Swaps in an antibody Fv against YbaQ

The target is YbaQ, a putative bacterial HTH-type transcriptional regulator: MTQRLPNIHPGDILLEDFIEPMGLTKNGLATAIGVPATRIGEIARGARSITADTDLRLSRFFGTSEGYWLRLQNAYDLEQAKRGQRYDGIRPYAA

The starting binder is an antibody Fv with a heavy and a light chain: VH: QVQLVQSGAEVKKPGASVKVSCKGSGYTSLSFFLHWVRQAPGQRLEWIGEILFIQGAAKYNQKFKGRVTLTVDISASTAYMELSSLRSEDTAVYYCAREEYLGFSYVLLIWGQGTLVTVSS VL: DVVMTQSPLSLPVTPGEPASISCRSSQSLNDSLGINNLNWYLQKPGQSPQLLIYGASNRFSGVPDRFSGSGSGTDFTLKISRVEAEDVGVYYCMQVSQTPYTFGQGTKVEIK

Computed backbone of the complex, before any changes:
Amino acid sequence: MTQRLPNIHPGDILLEDFIEPMGLTKNGLATAIGVPATRIGEIARGARSITADTDLRLSRFFGTSEGYWLRLQNAYDLEQAKRGQRYDGIRPYAA
Amino acid sequence: QVQLVQSGAEVKKPGASVKVSCKGSGYTSLSFFLHWVRQAPGQRLEWIGEILFIQGAAKYNQKFKGRVTLTVDISASTAYMELSSLRSEDTAVYYCAREEYLGFSYVLLIWGQGTLVTVSS
Amino acid sequence: DVVMTQSPLSLPVTPGEPASISCRSSQSLNDSLGINNLNWYLQKPGQSPQLLIYGASNRFSGVPDRFSGSGSGTDFTLKISRVEAEDVGVYYCMQVSQTPYTFGQGTKVEIK
Repeated sequence: MTQRLPNIHPGDILLEDFIEPMGLTKNGLATAIGVPATRIGEIARGARSITADTDLRLSRFFGTSEGYWLRLQNAYDLEQAKRGQRYDGIRPYAA
Repeated sequence: QVQLVQSGAEVKKPGASVKVSCKGSGYTSLSFFLHWVRQAPGQRLEWIGEILFIQGAAKYNQKFKGRVTLTVDISASTAYMELSSLRSEDTAVYYCAREEYLGFSYVLLIWGQGTLVTVSS
Repeated sequence: DVVMTQSPLSLPVTPGEPASISCRSSQSLNDSLGINNLNWYLQKPGQSPQLLIYGASNRFSGVPDRFSGSGSGTDFTLKISRVEAEDVGVYYCMQVSQTPYTFGQGTKVEIK
């Protein structure tokens, strides 16, 4: 089975599932959560990772659970690493 | 309105595998975690794992690591849970449940109807 | 794993009387946003679980106001001010503070 899905950055989810449907702007969100507008812009275009600080600010603002955005970031980072190289050359312990 | 419909009951022998499907309808977004939970007869609910529907990343209860695989077919709006090396104690009703967030809480709000898996020799 | 302990495990109740269910966690469920990551579910006979209370004390939409949740940290309580016939089933608390997410043993509420 061939998979052609893009690796979904949490910024895509932030933009498409939160910012746009709620009628917010990236600058408005940045102001509301007390971060530089460039941080939100970079996250939304996939150029910046969501950190714990940003997760807690977004979670407070949007009412998501603590760690929601970090769970999305973790999924992205693992998939990105797997697309970049293979890890099956590492021998499992005790195998 | 979001609904989850699971595949039908299964009877399996020890050592076999089972794959339970969970088909969703009414999704307006695919950026949610879908969870799998089971309940053996007369026992408490037990969390098996979760999968990010839009991307396919999964996290498992370590109790089941190595025996459970969670997958998604986005085009079919369907998630799957496969449990291998079945034992009699795996006899249970298996549920899928969609995570929502309400007032900063993870909640399993939308549940499938459950799939009975019976493992007997 | 966070261990969740419910009491009582069986609770026969006369219709119209109050009921109280205790849930204790082996670790605090309070997070840095001030939320107690404890939810309550009711599983009626032959049905899937349904959400009653989230964040320890918030009633889900459509849940009658005779249901209330309280507590914080490690000790939580679900109360039903006046039990009705439709309230029979098994009540579960569930922690969502850390994986694996875990449930209490369940409290079977039935009309005596």

The site on the target takes in two loop stretches, L5 to I8 and G63 to E66, and helical residues including I13, D17, L56, S59, R60, Y68, R71, L72 and A75. All three heavy CDRs and one framework residue meet this surface, while the light chain contributes CDR-L1. Binder residues are marked heavy or light, and numbering is sequential along each chain.

All structures and binding outcomes here are computed, not measured. Each mutant is made from the best design so far, called the parent sequence, and compared with it.

Mutant heavy F104T, predicted outcome: binder likely looser than the parent sequence. In CDR-H3, heavy F104 lies against target S59, R60 and G63, and its backbone hydrogen bonds to target G63 and S65. With threonine the complex has no reliable pose, so new contacts cannot be read. One possibility is that a side chain branching so close to the backbone suits this part of the loop poorly. The swap is dropped.

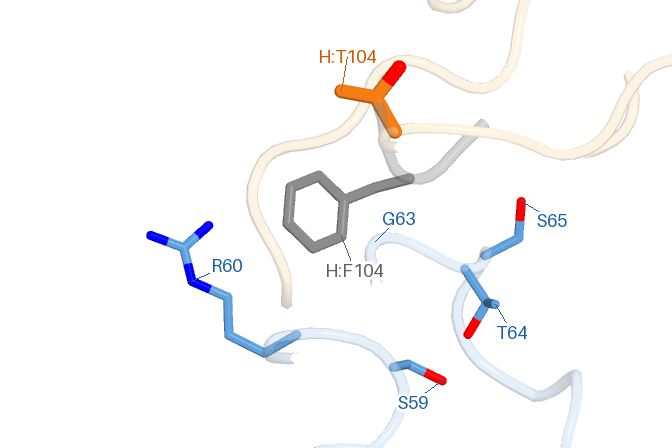
Heavy F104T beside target S59, R60, G63 and S65, with the old side chain in gray, the new one in orange and target residues in blue. Only one of the repeated predictions is pictured each time, with dashes for its possible hydrogen bonds; the text goes by what most predictions agree on, which may be fewer bonds.

The predicted effect of heavy S31W on binding is negative. This CDR-H1 serine rests against target I13 and hydrogen bonds to target D17. The mutant cannot be placed on the target with confidence. Tryptophan removes the hydroxyl and adds a large double ring, which probably does not fit where a small polar group sits. Serine stays.

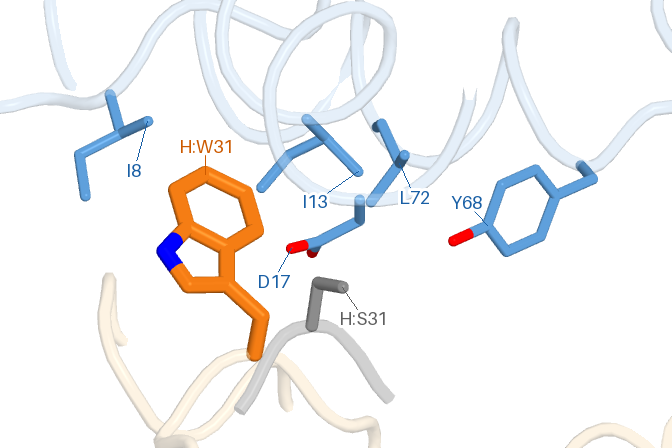
Heavy S31W with target I8, I13, D17, Y68 and L72.

Heavy E99D versus the parent sequence: predicted worse. Heavy E99, at the base of CDR-H3, forms a salt bridge with target R71. Aspartate keeps the negative charge but is one methylene shorter. No dependable pose emerges, so it is only an inference that the carboxylate needs the full reach of glutamate. The parent sequence is unchanged.

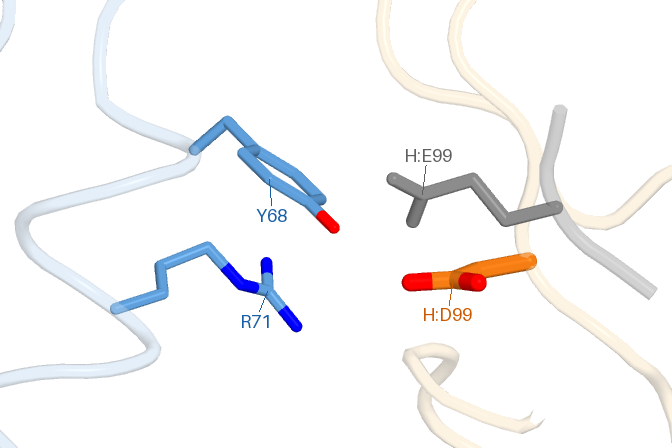
Heavy E99D with target Y68 and R71.

For heavy F104S, predicted binding to the target is lower. Serine removes the ring that covers target S59, R60 and G63, and the binding geometry again becomes uncertain. Serine is unbranched, so branching alone cannot account for both swaps at this position. In this background, a small hydroxyl side chain seems to offer nothing that makes up for the ring. The swap is not kept.

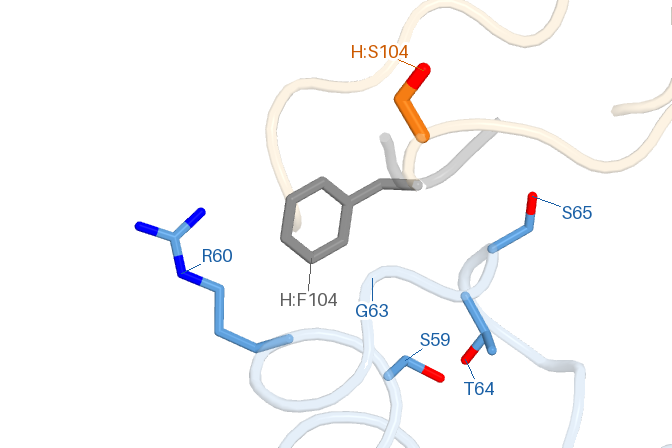
Heavy F104S with target S59, R60, G63, T64 and S65.

One would expect the heavy F33Y mutant, compared with the parent sequence, to bind the target more weakly. Heavy F33 in CDR-H1 sits against target R71 and L72. Tyrosine adds only a hydroxyl, yet the mutant has no well-defined pose. The ring tip may lie where an extra polar atom finds neither room nor a partner. Phenylalanine stays.

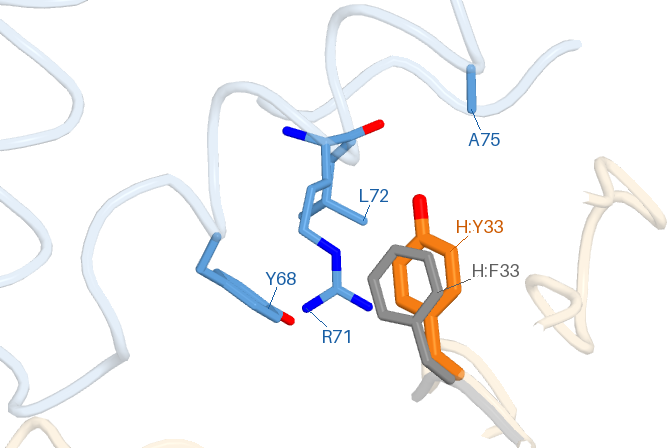
Heavy F33Y laid onto the parent's pose, with target Y68, R71, L72 and A75.

Mutant heavy A57G, predicted outcome: binder likely looser than the parent sequence. This CDR-H2 alanine makes a small nonpolar contact with target A75. Glycine gives up the methyl group and makes the backbone more flexible. Either could matter, and without a trustworthy pose the two cannot be separated. The swap is dropped.

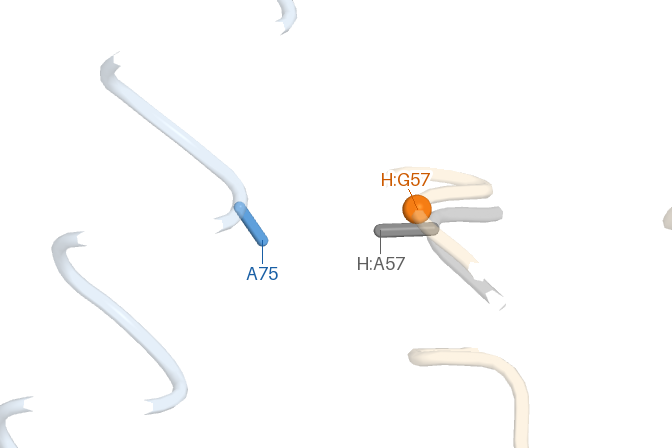
Heavy A57G with target A75.

The modelled effect of heavy Y101K on binding is negative. Heavy Y101 in CDR-H3 leans on target F18 and T64, while the lysine mutant's placement is unresolved. A flexible, positively charged chain is plausibly a poor substitute for a flat ring against these uncharged residues. The starting design remains the parent sequence.

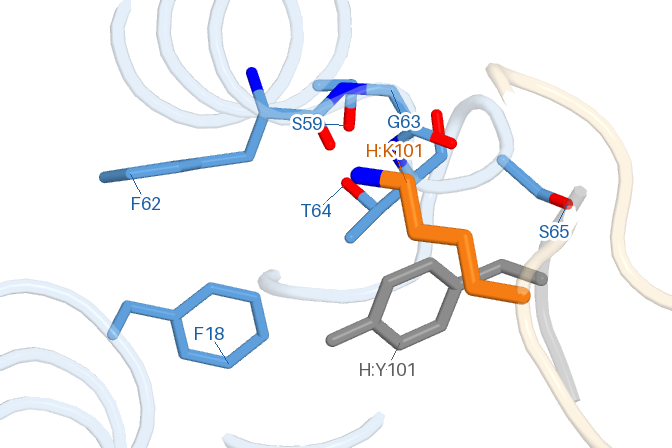
Heavy Y101K laid onto the parent's pose, with target F18, F62, T64 and S65.

Heavy Y101H versus the parent sequence: predicted far better. Histidine gives up the tyrosine's contact with target F18, keeps T64, and now also lies against S65 and Y68. It hydrogen bonds to both the backbone and the side chain of target S65. Elsewhere, heavy F33 gains contact with target Y68, and light L33 loses contact with target S59. The likely advantage is a compact ring that still packs but carries nitrogens able to pair with the polar groups of the target loop. Heavy Y101H enters the parent sequence.

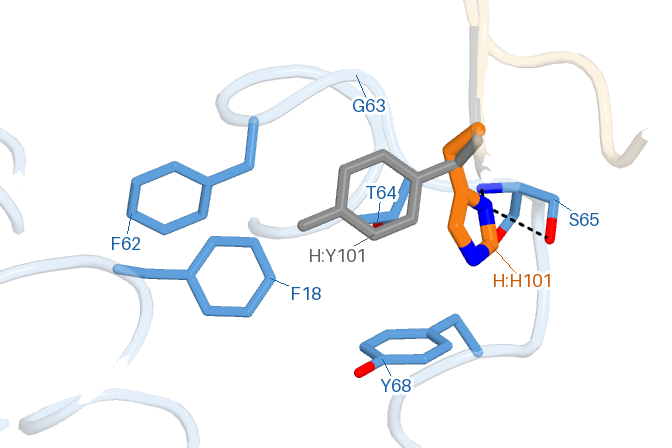
Heavy Y101H with target F18, T64, S65 and Y68.

For light S97R, predicted binding to the target is about steady. This CDR-L3 serine has no consistent target contact, whereas arginine reaches target E66 and forms a salt bridge. The new pair may only just repay the cost of ordering a long side chain and stripping water from both charges. The swap is not carried forward.

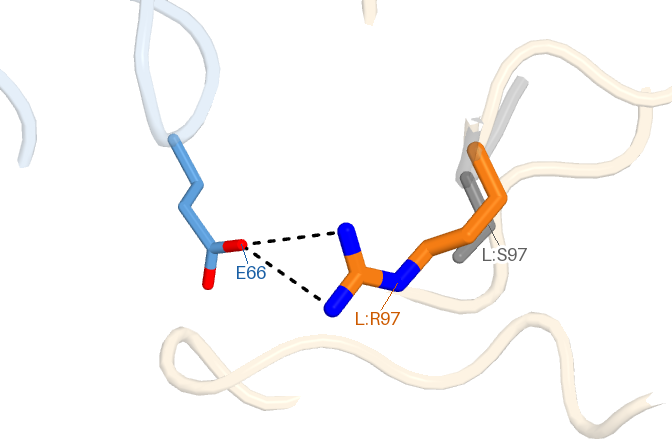
Light S97R with target E66.

One would expect the heavy F33D mutant to bind the target far more weakly than the parent sequence. Heavy F33 now touches target Y68, R71 and L72, and with aspartate no credible pose remains. An acid might look like a partner for target R71, but heavy E50 and E99 already serve that role. The swap probably trades useful nonpolar packing for surplus negative charge, and it is dropped.

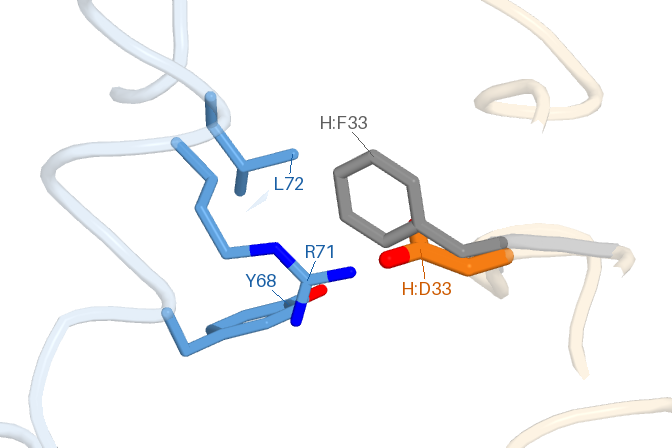
Heavy F33D laid onto the parent's pose, with target Y68, R71 and L72.

Mutant heavy F33Y, now in the heavy H101 background, predicted outcome: binder likely much looser than the parent sequence. The phenylalanine's packing against target Y68, R71 and L72 again gives way to an uncertain pose. Tyrosine fares poorly in both backgrounds, which suggests that an aromatic ring is not enough and that its tip must also be nonpolar. Heavy F33 stays.

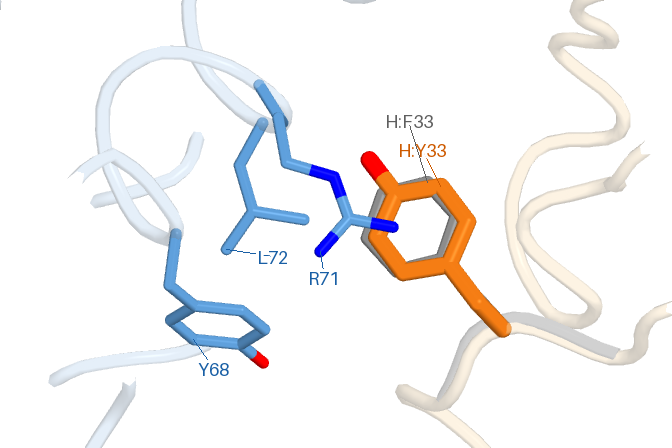
Heavy F33Y laid onto the pose of the heavy H101 parent, with target Y68, R71 and L72.

The computed effect of heavy Q55W on binding is strongly negative. In CDR-H2, heavy Q55 hydrogen bonds to the backbone of target A75. Tryptophan replaces that bond with broad packing against target I8, L72, A75 and Y76. Meanwhile, target Y68 loses both a backbone hydrogen bond involving heavy S31 and its contact with heavy F33. The bulky ring may win its own contacts by shifting CDR-H1 out of place. Glutamine stays.

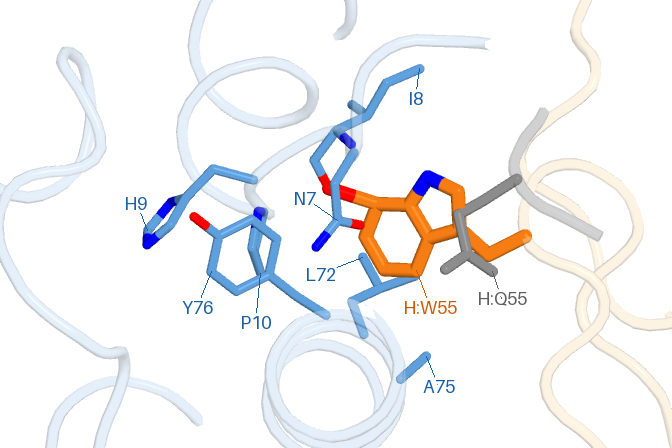
Heavy Q55W with target N7, I8, L72, A75 and Y76.

Heavy F104G versus the parent sequence: predicted better. In the current parent, heavy F104 covers target S59, R60 and G63 but lacks the backbone hydrogen bonds it has in the starting design. Glycine sheds the ring and restores the backbone-to-backbone bond with target G63, and light L33 regains target S59. Glycine can adopt backbone angles that are costly for serine and threonine, which may be why it helps where they do not. Those mutants carry heavy Y101, however, so the background could also contribute. Heavy F104G joins the parent sequence.

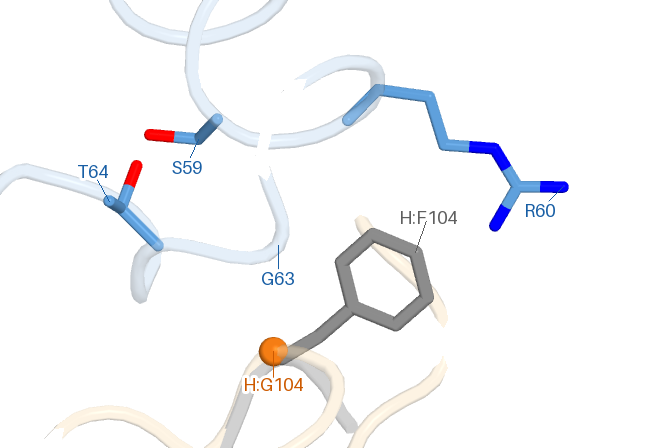
Heavy F104G with target S59, R60, G63 and T64.

For heavy L52A, predicted binding to the target is much lower. Heavy L52 in CDR-H2 meets target L72, leucine against leucine, while alanine makes no lasting contact. Heavy Q55 also rearranges, exchanging hydrogen bonds to target N7 and the A75 backbone for a bond to the I8 backbone and packing against A75. The short side chain probably leaves a hydrophobic gap that this adjustment cannot offset. Leucine stays.

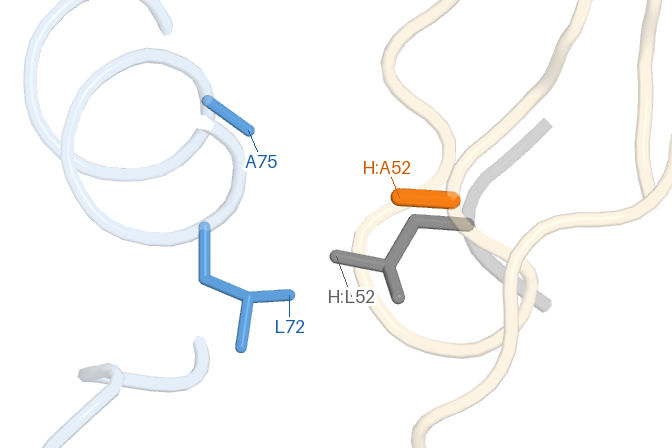
Heavy L52A with target L72 and A75.

One would expect the light D31H mutant, compared with the parent sequence, to bind the target more weakly. Light D31 in CDR-L1 lies against target E66, putting two negative charges close together. Histidine removes that repulsion, keeps the contact and adds a hydrogen bond to E66. However, nearby light L33 loses its contacts with target L56, S59 and E66. The loss of the neighbour's packing appears to outweigh the better local chemistry, and the swap is dropped.

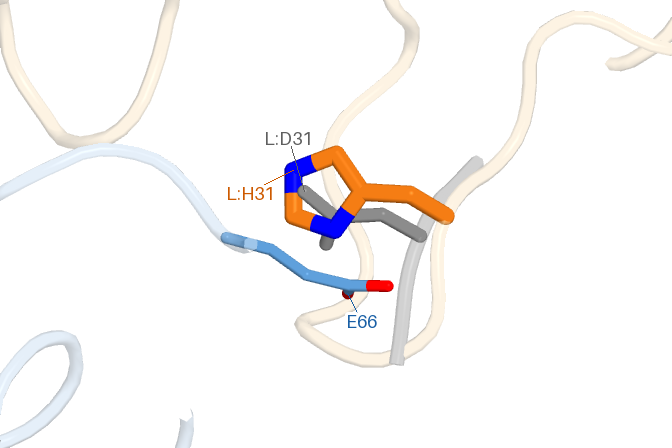
Light D31H with target E66.

Mutant heavy Y106L, predicted outcome: binder likely much tighter than the parent sequence. In the starting design this CDR-H3 tyrosine hydrogen bonds with target S65, E66 and R71, but in the current parent it only rests against S65. Leucine just grazes target S65 and R71, so the contacts do not explain the large gain. Perhaps a bulky ring that has lost its hydrogen bonds hinders the loop from settling. Heavy Y106L is carried forward.

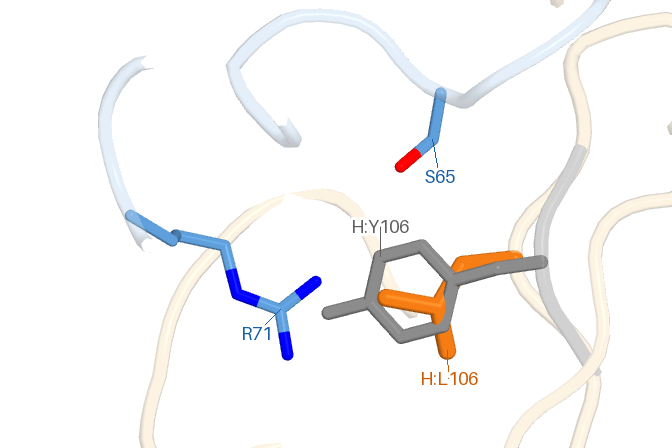
Heavy Y106L with target S65 and R71.

The predicted effect of heavy S29T on binding is roughly neutral. Heavy S29 in CDR-H1 hydrogen bonds to target D17, while threonine touches D17 without that bond. Heavy Q55 also loses its hydrogen bond to target N7. Either these bonds contribute little or the new packing compensates for them. The parent sequence keeps serine.

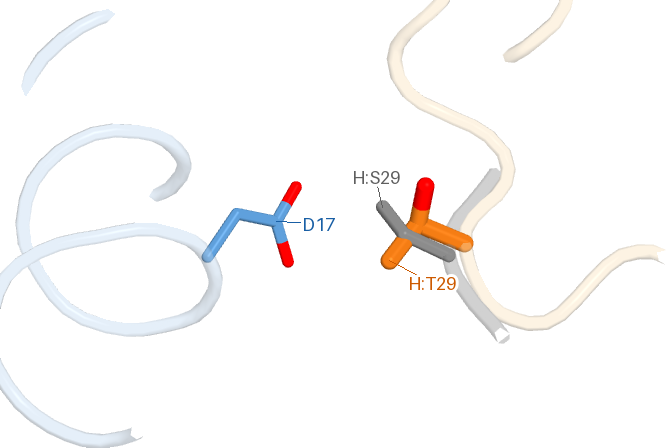
Heavy S29T with target D17.

The best design overall is heavy Y101H + F104G + Y106L, with the light chain unchanged. It is predicted to bind far better than the starting design, and its interface is modelled with confidence.

Its sequence is: VH: QVQLVQSGAEVKKPGASVKVSCKGSGYTSLSFFLHWVRQAPGQRLEWIGEILFIQGAAKYNQKFKGRVTLTVDISASTAYMELSSLRSEDTAVYYCAREEHLGGSLVLLIWGQGTLVTVSS VL: DVVMTQSPLSLPVTPGEPASISCRSSQSLNDSLGINNLNWYLQKPGQSPQLLIYGASNRFSGVPDRFSGSGSGTDFTLKISRVEAEDVGVYYCMQVSQTPYTFGQGTKVEIK

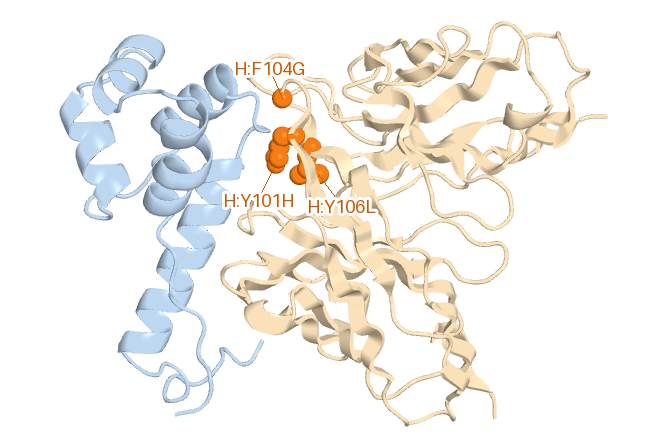
The whole final complex, with the target in pale blue, the binder in pale orange and the side chains that differ from the start as orange spheres.

Against the target helix bearing Y68, R71, L72 and A75, the predictions favor nonpolar packing alongside long acidic side chains. That means phenylalanine at heavy 33, leucine at heavy 52 and alanine at heavy 57, with heavy E50 and E99 pairing with target R71. Heavy Q55 adds hydrogen bonds to target N7 and the A75 backbone. Heavy I54 and I74 cover target I8 and L5, although, like heavy E50, they are not varied here. Facing target D17, small hydroxyl side chains suit: serine at heavy 31, and serine or threonine at heavy 29.

Along the target loop from G63 to E66, the predictions favor a CDR-H3 with less bulk and with hydrogen bonds to the target backbone. Histidine at heavy 101 pairs with target S65, and in its company glycine is preferred at heavy 104 and leucine at heavy 106. On the light chain, S32 hydrogen bonds to target E66, and L33 lies across target L56, S59 and E66, packing that seems worth preserving even with light D31 close to a like charge.

The predictions disfavor polar groups at heavy 33, shorter side chains at heavy 52, 57 and 99, tryptophan at heavy 31 or 55, lysine at heavy 101 and, at least in the starting background, serine or threonine at heavy 104. An added salt bridge, hydrogen bond or packing surface does not by itself improve predicted binding, so each is best judged together with what happens to the contacts around it.